Designing a minibinder against ribosomal protein uS8

The most distinctive residue of this site on uS8, a small ribosomal subunit protein from Halobacterium salinarum, is a phenylalanine on an accessible strand, offering both a ring to pack against and a backbone to pair with. Beside it runs a helix with an acidic face.

Target sequence: MTANDPLSDALSGIDNAESVGHLTHTVAPASNMVGSVLEVFYDRGYIDGFEFVDNGKAGRFEVELKGAINECGPVNPRYSVGADGFEQWEKRYLPARDYGSLVVTTSHGIMSHYEAREAGIGGQVIAYVY

Starting minibinder, 81 residues: GEEEEELKPTFIEYLDKVEKFYKKVKKKAEKGEKLTPEELIRLKYKARRMRGLRIIDKDGSKETPGRFLSEEELKKILKKQ

Modelled complex:
Amino acid sequence: MTANDPLSDALSGIDNAESVGHLTHTVAPASNMVGSVLEVFYDRGYIDGFEFVDNGKAGRFEVELKGAINECGPVNPRYSVGADGFEQWEKRYLPARDYGSLVVTTSHGIMSHYEAREAGIGGQVIAYVY
Amino acid sequence: GEEEEELKPTFIEYLDKVEKFYKKVKKKAEKGEKLTPEELIRLKYKARRMRGLRIIDKDGSKETPGRFLSEEELKKILKKQ
Repeated sequence: MTANDPLSDALSGIDNAESVGHLTHTVAPASNMVGSVLEVFYDRGYIDGFEFVDNGKAGRFEVELKGAINECGPVNPRYSVGADGFEQWEKRYLPARDYGSLVVTTSHGIMSHYEAREAGIGGQVIAYVY
Repeated sequence: GEEEEELKPTFIEYLDKVEKFYKKVKKKAEKGEKLTPEELIRLKYKARRMRGLRIIDKDGSKETPGRFLSEEELKKILKKQ
């Protein structure tokens, strides 16, 4: 078991917290990638927001859950896709077309696959949420 | 890890870089300057996301996201491009 996948750990924790109906979930330590994915979750309507708590170290995130997540998780391995190649990954990870979101790391930042497609850029698919 | 990995930006340092980017973009917009294509993509997608974030400092004080662009500011800048 490797301890070097903070995104996978964070998403598994969020998924579990939503399934049991918790109102908040703590991710520690905070990381830039996890924070960026949470930003996408907020923008797509899946969480109410999150707090970064500076504890003098790496910090932590407090995630405000609202019961909008049915499932989220990492995508491993992180597949590279072109701007016109997201459909197969939508079908694989999301329950219906235009339902849910893939999270993509691109040369211009982490964004939803909707945003990556609109911008005409590809990247690596790192997470899903619906 | 490498010594440079131990010097990697904390999440606070990452947020400072994002704030610097927004100040740069706001200043360019005030001068009537065009953003690069890279700046436009980063502004359009990155700036919106920061609205869901609150920061709690070491002393427990909350910091509002006034260090980032509001939606109205973002729309105004993008409209000029």

All structures and changes in binding described here are predictions, and none has been measured.

That phenylalanine is target Phe52. At the start, Phe11 and Ile12 of the binder's first helix lie against it, while binder Gly52, Arg54 and Ile56 pair with the backbone of target Phe50, Phe52 and Asp54. The binder's second helix reaches from target Glu39 and Asp43 across to His108, Met111 and Glu115. Substitutions are always in the binder, and each candidate is compared with the reference, the best design so far.

1. Tyr45 to Arg with Gly52 to Val gives a much lower predicted affinity. Both sit in the second helix, where Tyr45 covers target Met111, Glu115 and Ala119, and Gly52 makes a backbone hydrogen bond to target Phe50. The candidate cannot be placed reliably on the target. A branched valine may not fit so near the target strand, but neither substitution is isolated.

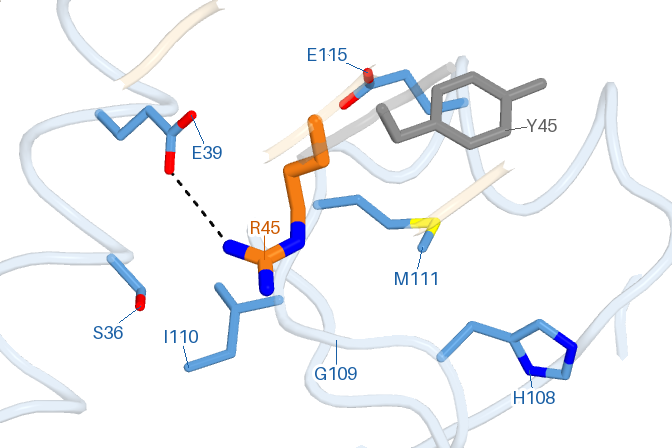
Tyr45 to Arg, with the old side chain in gray, the new one in orange and target residues, including Met111 and Glu115, in blue. In every panel, a dashed line is a polar contact in that particular model; the text follows the consensus of the predictions, so the two can differ.

2. Gly52 to Asn, alone, is expected to hurt. This glycine sits where the second helix gives way to the pairing strand, and without it the binding mode becomes uncertain. Its bond to target Phe50 needs no side chain, so the likely problem is lack of room, or a backbone shape that suits glycine best.

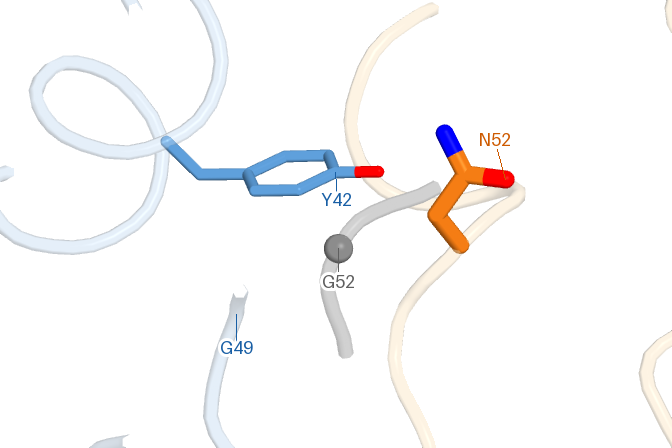
Gly52 to Asn beside target Tyr42 and Gly49.

3. Pro9 to Ser leaves predicted affinity essentially unchanged. The loop proline only grazes target Asn32, whereas the serine makes a backbone hydrogen bond to it. An exposed bond competes with water, which may be why it adds so little. The substitution is not kept.

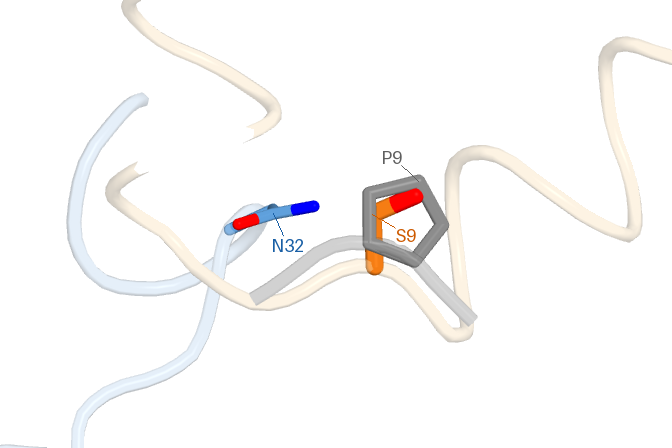
Pro9 to Ser next to target Asn32.

4. With Gly52 to Ala and Lys58 to Asn, the modelled interface deteriorates sharply. In the reference, Lys58 rests on target Asp54 and Gly56 from a loop, so the substitutions flank the strand pairing. No dependable complex emerges. Even a methyl group may be too much at binder position 52, though losing the lysine could also matter.

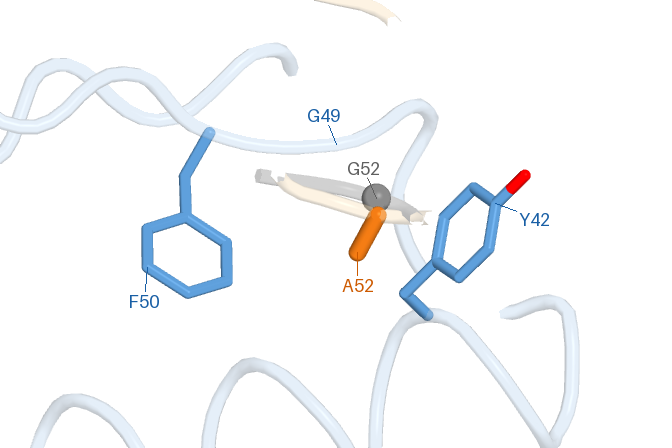
Gly52 to Ala with target Tyr42, Gly49 and Phe50.

5. The candidate carrying Arg49 to Tyr, Gly52 to Leu and Ile56 to Trp is expected to be a far weaker binder. It removes the second-helix Arg49 salt bridge to target Glu115 and puts a large ring where Ile56 meets target Glu51 and Val53. Its own contacts are uncertain. Given candidate 2, the glycine is a reasonable suspect.

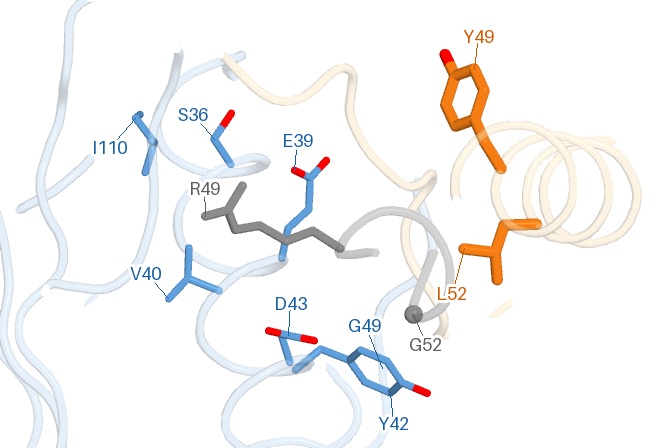
Arg49 to Tyr and Gly52 to Leu, overlaid on the reference pose near target Glu39, Tyr42 and Asp43.

6. Predicted affinity is far lower after Phe11 to Ser, Arg42 to Met and Lys44 to Thr. Phe11 normally nestles among target Asn32, Phe52 and Phe61, a space serine is probably too small to fill. In the second helix, Arg42 only brushes target His108, while Lys44 pairs with target Glu118. With no trustworthy placement, the losses cannot be told apart.

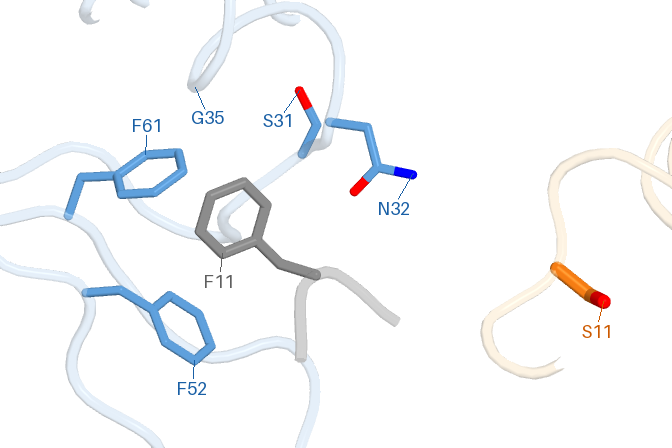
Phe11 to Ser, overlaid on the reference pose among target Asn32, Phe52 and Phe61.

7. Phe11 to Glu by itself lowers predicted affinity. The bound arrangement is again unresolved, but here the effect belongs to one position. A carboxylate is costly to take out of water and presumably a poor replacement for a ring against target Phe52 and Phe61.

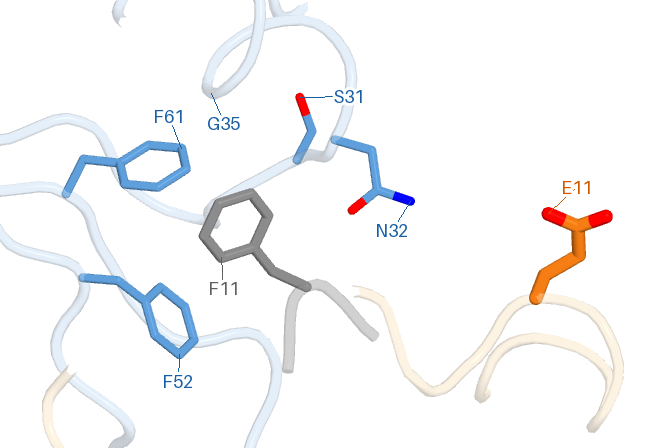
Phe11 to Glu, superimposed on the reference pose with target Gly35, Phe52 and Phe61.

8. Together, Tyr45 to Arg, Met50 to Arg and Ile56 to Val are expected to hurt. Arg45 trades the tyrosine's hydrogen bond to target Glu118 for bonds to the backbone of target His108 and Ile110, and Val56 preserves the strand contacts. In the second helix, Arg50 gives up the methionine's packing on target Glu39, and neighbouring Arg49 comes away from target Glu39 and Met111. The lost packing may outweigh any benefit of positive charge near an acidic surface.

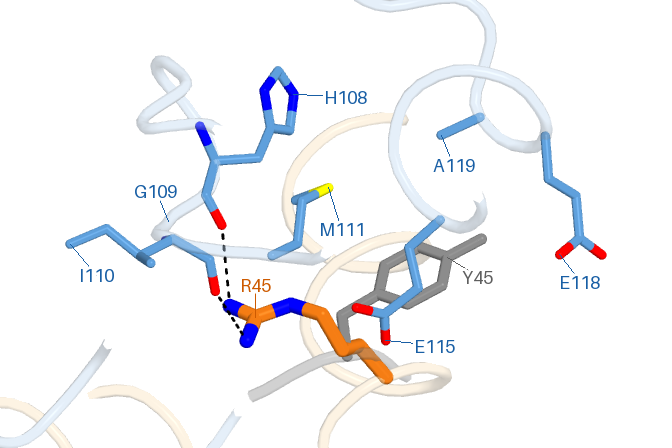
Tyr45 to Arg facing target His108, Ile110, Met111 and Glu115.

9. Phe11 to Ser plus Tyr45 to Val is expected to make a weaker binder. Each of the contacting helices loses a ring, one from target Phe52 and Phe61, the other from target Met111 and Glu115. The new contacts cannot be read with confidence. The result fits a need for an aromatic at binder position 11, but says little about 45 alone.

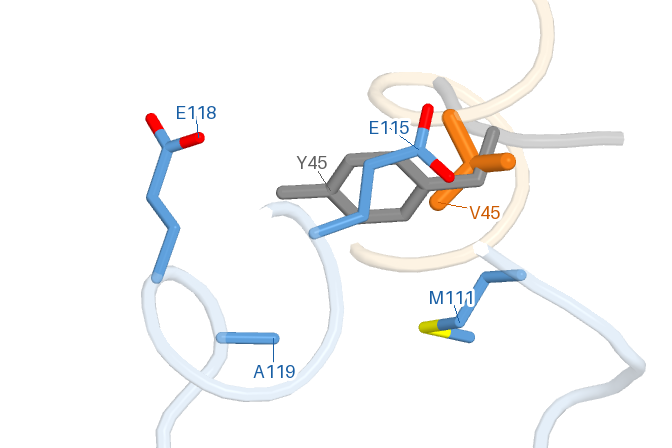
Tyr45 to Val opposite target Met111, Glu115, Glu118 and Ala119.

10. With Glu3 to Phe and Phe11 to Tyr, predicted affinity is higher. Tyr11 retains the packing on target Asn32, Phe52 and Phe61, adds Gly35, and hydrogen bonds to target Glu39 and, through the backbone, to Asn32. Binder position 3, in a loop, has no lasting contact either way. The likelier contributor is therefore tyrosine, which keeps the ring and offers a hydroxyl to a nearby acid. Both substitutions enter the reference.

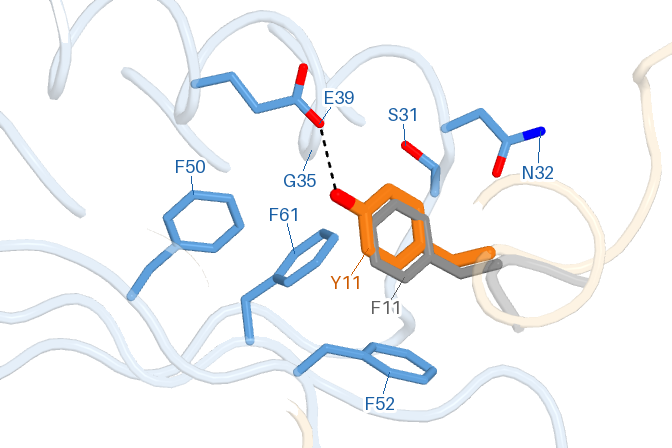
Phe11 to Tyr among target Asn32, Gly35, Glu39, Phe52 and Phe61.

11. The modelled interface deteriorates with Leu7 to Arg, Tyr14 to Glu and Leu53 to Phe. Binder loop position 7 stays off the target, Glu14 in the first helix still meets target Asn32, and Phe53 on the strand touches target Phe50 and Phe52 as leucine does. These contacts do not explain the decline, although an added acid near target Glu39 or extra bulk on the strand might.

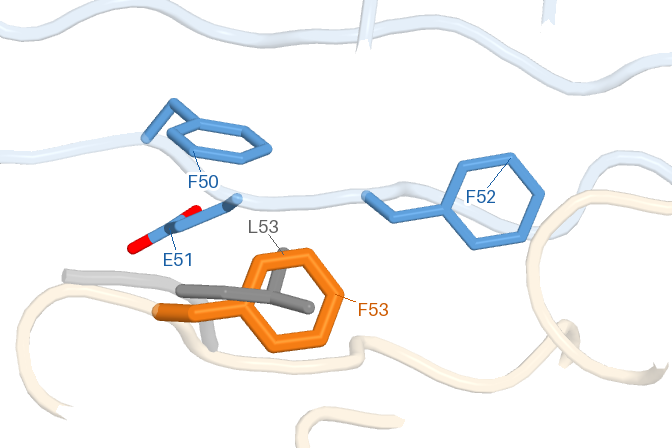
Leu53 to Phe against target Phe50, Glu51 and Phe52.

12. Tyr45 to Asn, Arg49 to Glu and Lys80 to Leu are expected to help, and all are carried forward. Asn45 hardly reaches the target, and Glu49 exchanges a salt bridge with target Glu115 and a bond to the Ile110 backbone for a place beside like charges, target Glu39 and Asp43. Binder position 80, in the third helix, makes no steady contact. Meanwhile binder Arg48 gains packing on target Asp43 and a salt bridge to Glu115, and binder Tyr14 settles on target Glu39. That rearrangement may compensate, but the contacts explain the gain poorly.

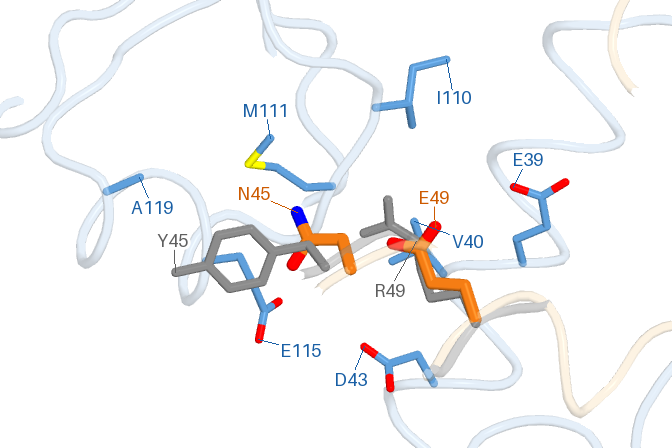
Arg49 to Glu and Tyr45 to Asn with target Glu39, Asp43, Met111 and Glu115.

13. Leu15 to Gln, Arg51 to Leu and Asp57 to Leu bring a large drop in predicted affinity. The original residues, in the first helix, second helix and strand, only skim target Phe52, Tyr42 and Asp54 respectively, and the candidate has no well-defined placement. Such light contacts do not account for the drop, so these residues may instead support the binder's own fold.

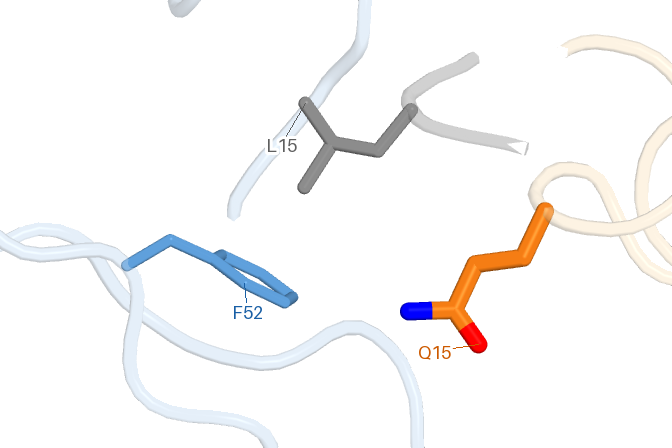
Leu15 to Gln, overlaid on the reference pose near target Phe52.

14. Leu53 to Val, alone, is expected to give a stronger binder and joins the reference. Valine keeps the contact with target Phe50, while binder Tyr11 now also reaches that ring and binder Arg51 lies against target Tyr42. Valine favors strand geometry, and its shorter side chain may let its neighbours sit closer. Candidate 11, with a larger residue here, is consistent with that reading.

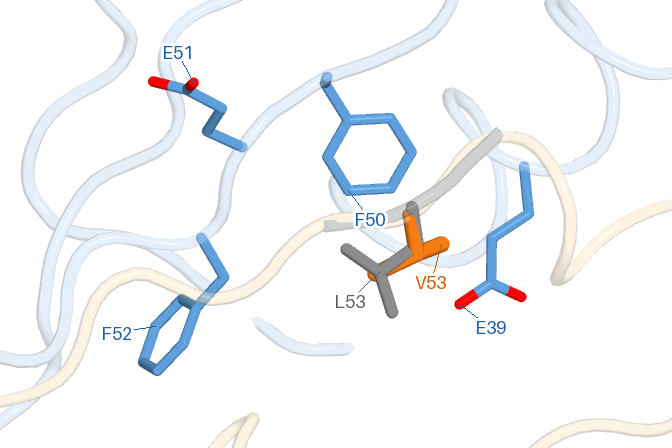
Leu53 to Val with target Glu39, Phe50 and Phe52.

15. Combining Arg42 to Lys, Arg51 to Phe and Lys58 to Tyr is expected to hurt badly. In the current reference, Arg42 hydrogen bonds to the backbone of target Ser107 and leans on His108, Arg51 meets target Tyr42, and Lys58 lies along target Asp54 and Gly56. No reliable complex is available for comparison. Lysine may not reproduce arginine's bonding, and the rings remove positive charge facing an acidic target.

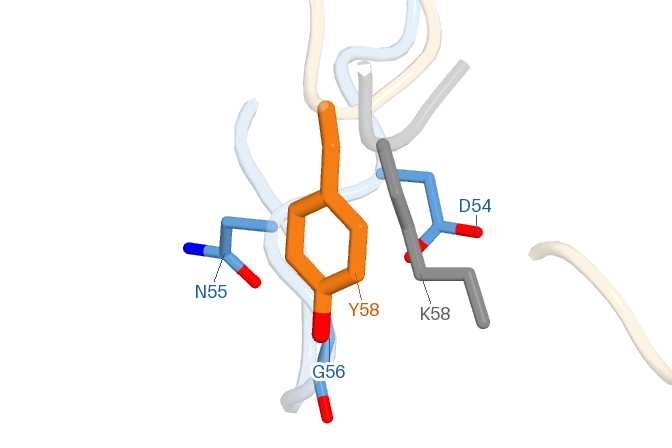
Lys58 to Tyr beside target Asp54, Asn55 and Gly56.

16. The modelled interface improves with Thr10 to Ser, Ile55 to Val and Glu63 to Ile, and this candidate becomes the reference. On the pairing strand, Val55 packs against target Phe52, which isoleucine only grazes. Binder loop position 10 remains in faint contact with target Asn32, and position 63 on the second strand stays clear of the target. A closer fit at Val55 is the most visible explanation, though it is not tested alone.

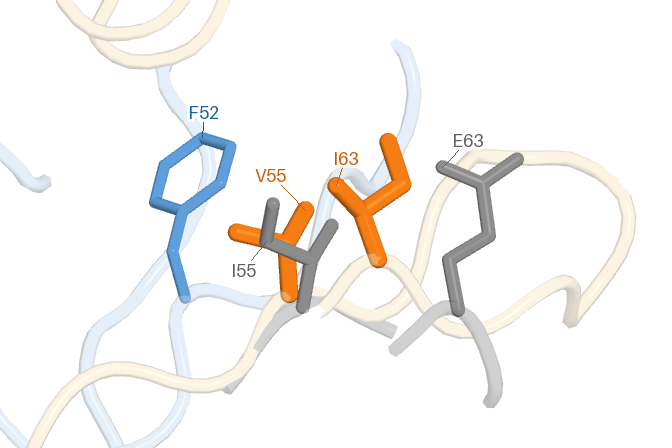
Ile55 to Val and Glu63 to Ile, shown with target Phe52.

17. Predicted affinity is much lower for Lys46 to His, Arg51 to Phe and Arg54 to Ala. His46, in the second helix, loses the lysine's salt bridge to target Glu39. Ala54 keeps the backbone pairing but forfeits salt bridges to target Glu51 and Glu64, while Phe51 still meets target Tyr42. The lost charge pairs probably matter most, and a new one between binder Lys62 and target Glu51 does not rescue the candidate.

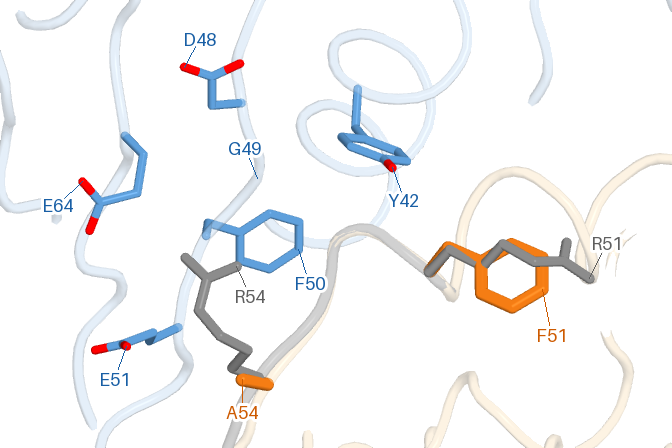
Arg54 to Ala and Arg51 to Phe near target Tyr42, Glu51 and Glu64.

18. Glu5 to Lys, Arg48 to Lys and Ile56 to Met are expected to yield a weaker binder. Arg48 bridges target Asp43 and Glu115 from the second helix, whereas lysine, with the same charge, makes neither salt bridge. Met56 retains the strand contacts, though binder Lys58 slips off target Gly56, and binder loop position 5 has no steady contact. Losing arginine's reach and broad charged group is a plausible cause.

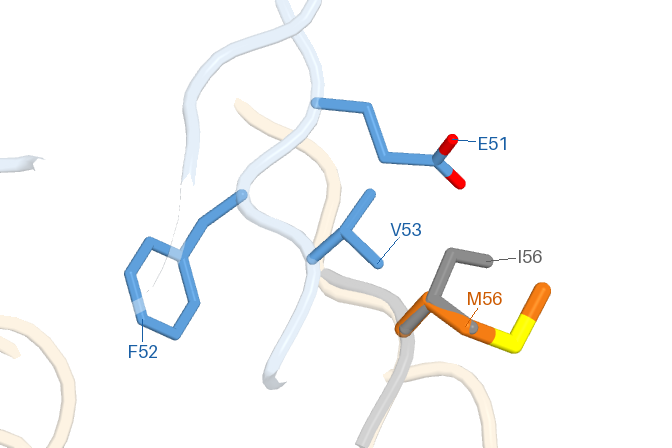
Ile56 to Met along target Glu51, Phe52 and Val53.

The best design overall is candidate 16. It carries Glu3 to Phe, Thr10 to Ser, Phe11 to Tyr, Tyr45 to Asn, Arg49 to Glu, Leu53 to Val, Ile55 to Val, Glu63 to Ile and Lys80 to Leu. Its interface is confidently modelled, and its predicted affinity is far higher than that of the starting design.

Final sequence: GEFEEELKPSYIEYLDKVEKFYKKVKKKAEKGEKLTPEELIRLKNKAREMRGVRVIDKDGSKITPGRFLSEEELKKILKLQ

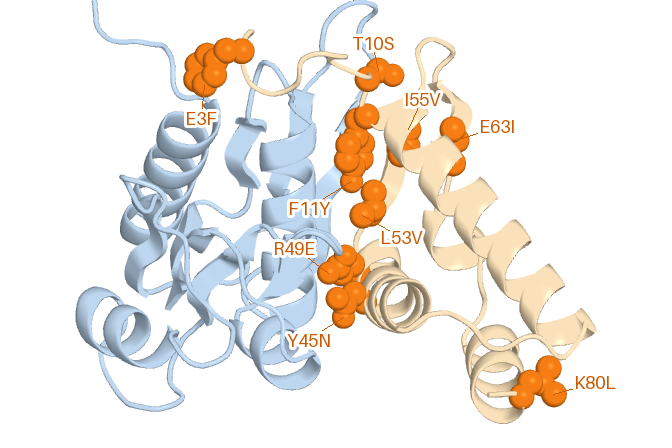
The whole final complex, with the target in pale blue, the binder in pale orange and side chains that differ from the start as orange spheres.

For this target, the predictions favor a binder strand paired with the backbone of target Phe50, Phe52 and Asp54, entered through a glycine at binder position 52. Compact valines suit binder positions 53 and 55, against target Phe50 and Phe52. Binder position 11 does best with an aromatic ring, and tyrosine can both pack among the target's phenylalanines and hydrogen bond to its Glu39.

Around that core, the predictions favor long basic side chains with specific partners: binder Arg48 between target Asp43 and Glu115, binder Arg54 with target Glu51 and Glu64, and binder Lys46 with target Glu39. That evidence comes from combined substitutions, and positive charge is not needed everywhere, since the best design has Asn45 and Glu49. The changes to avoid in the binder are replacing Gly52, putting a small or acidic residue at position 11, and shortening the side chains that reach the target's acids.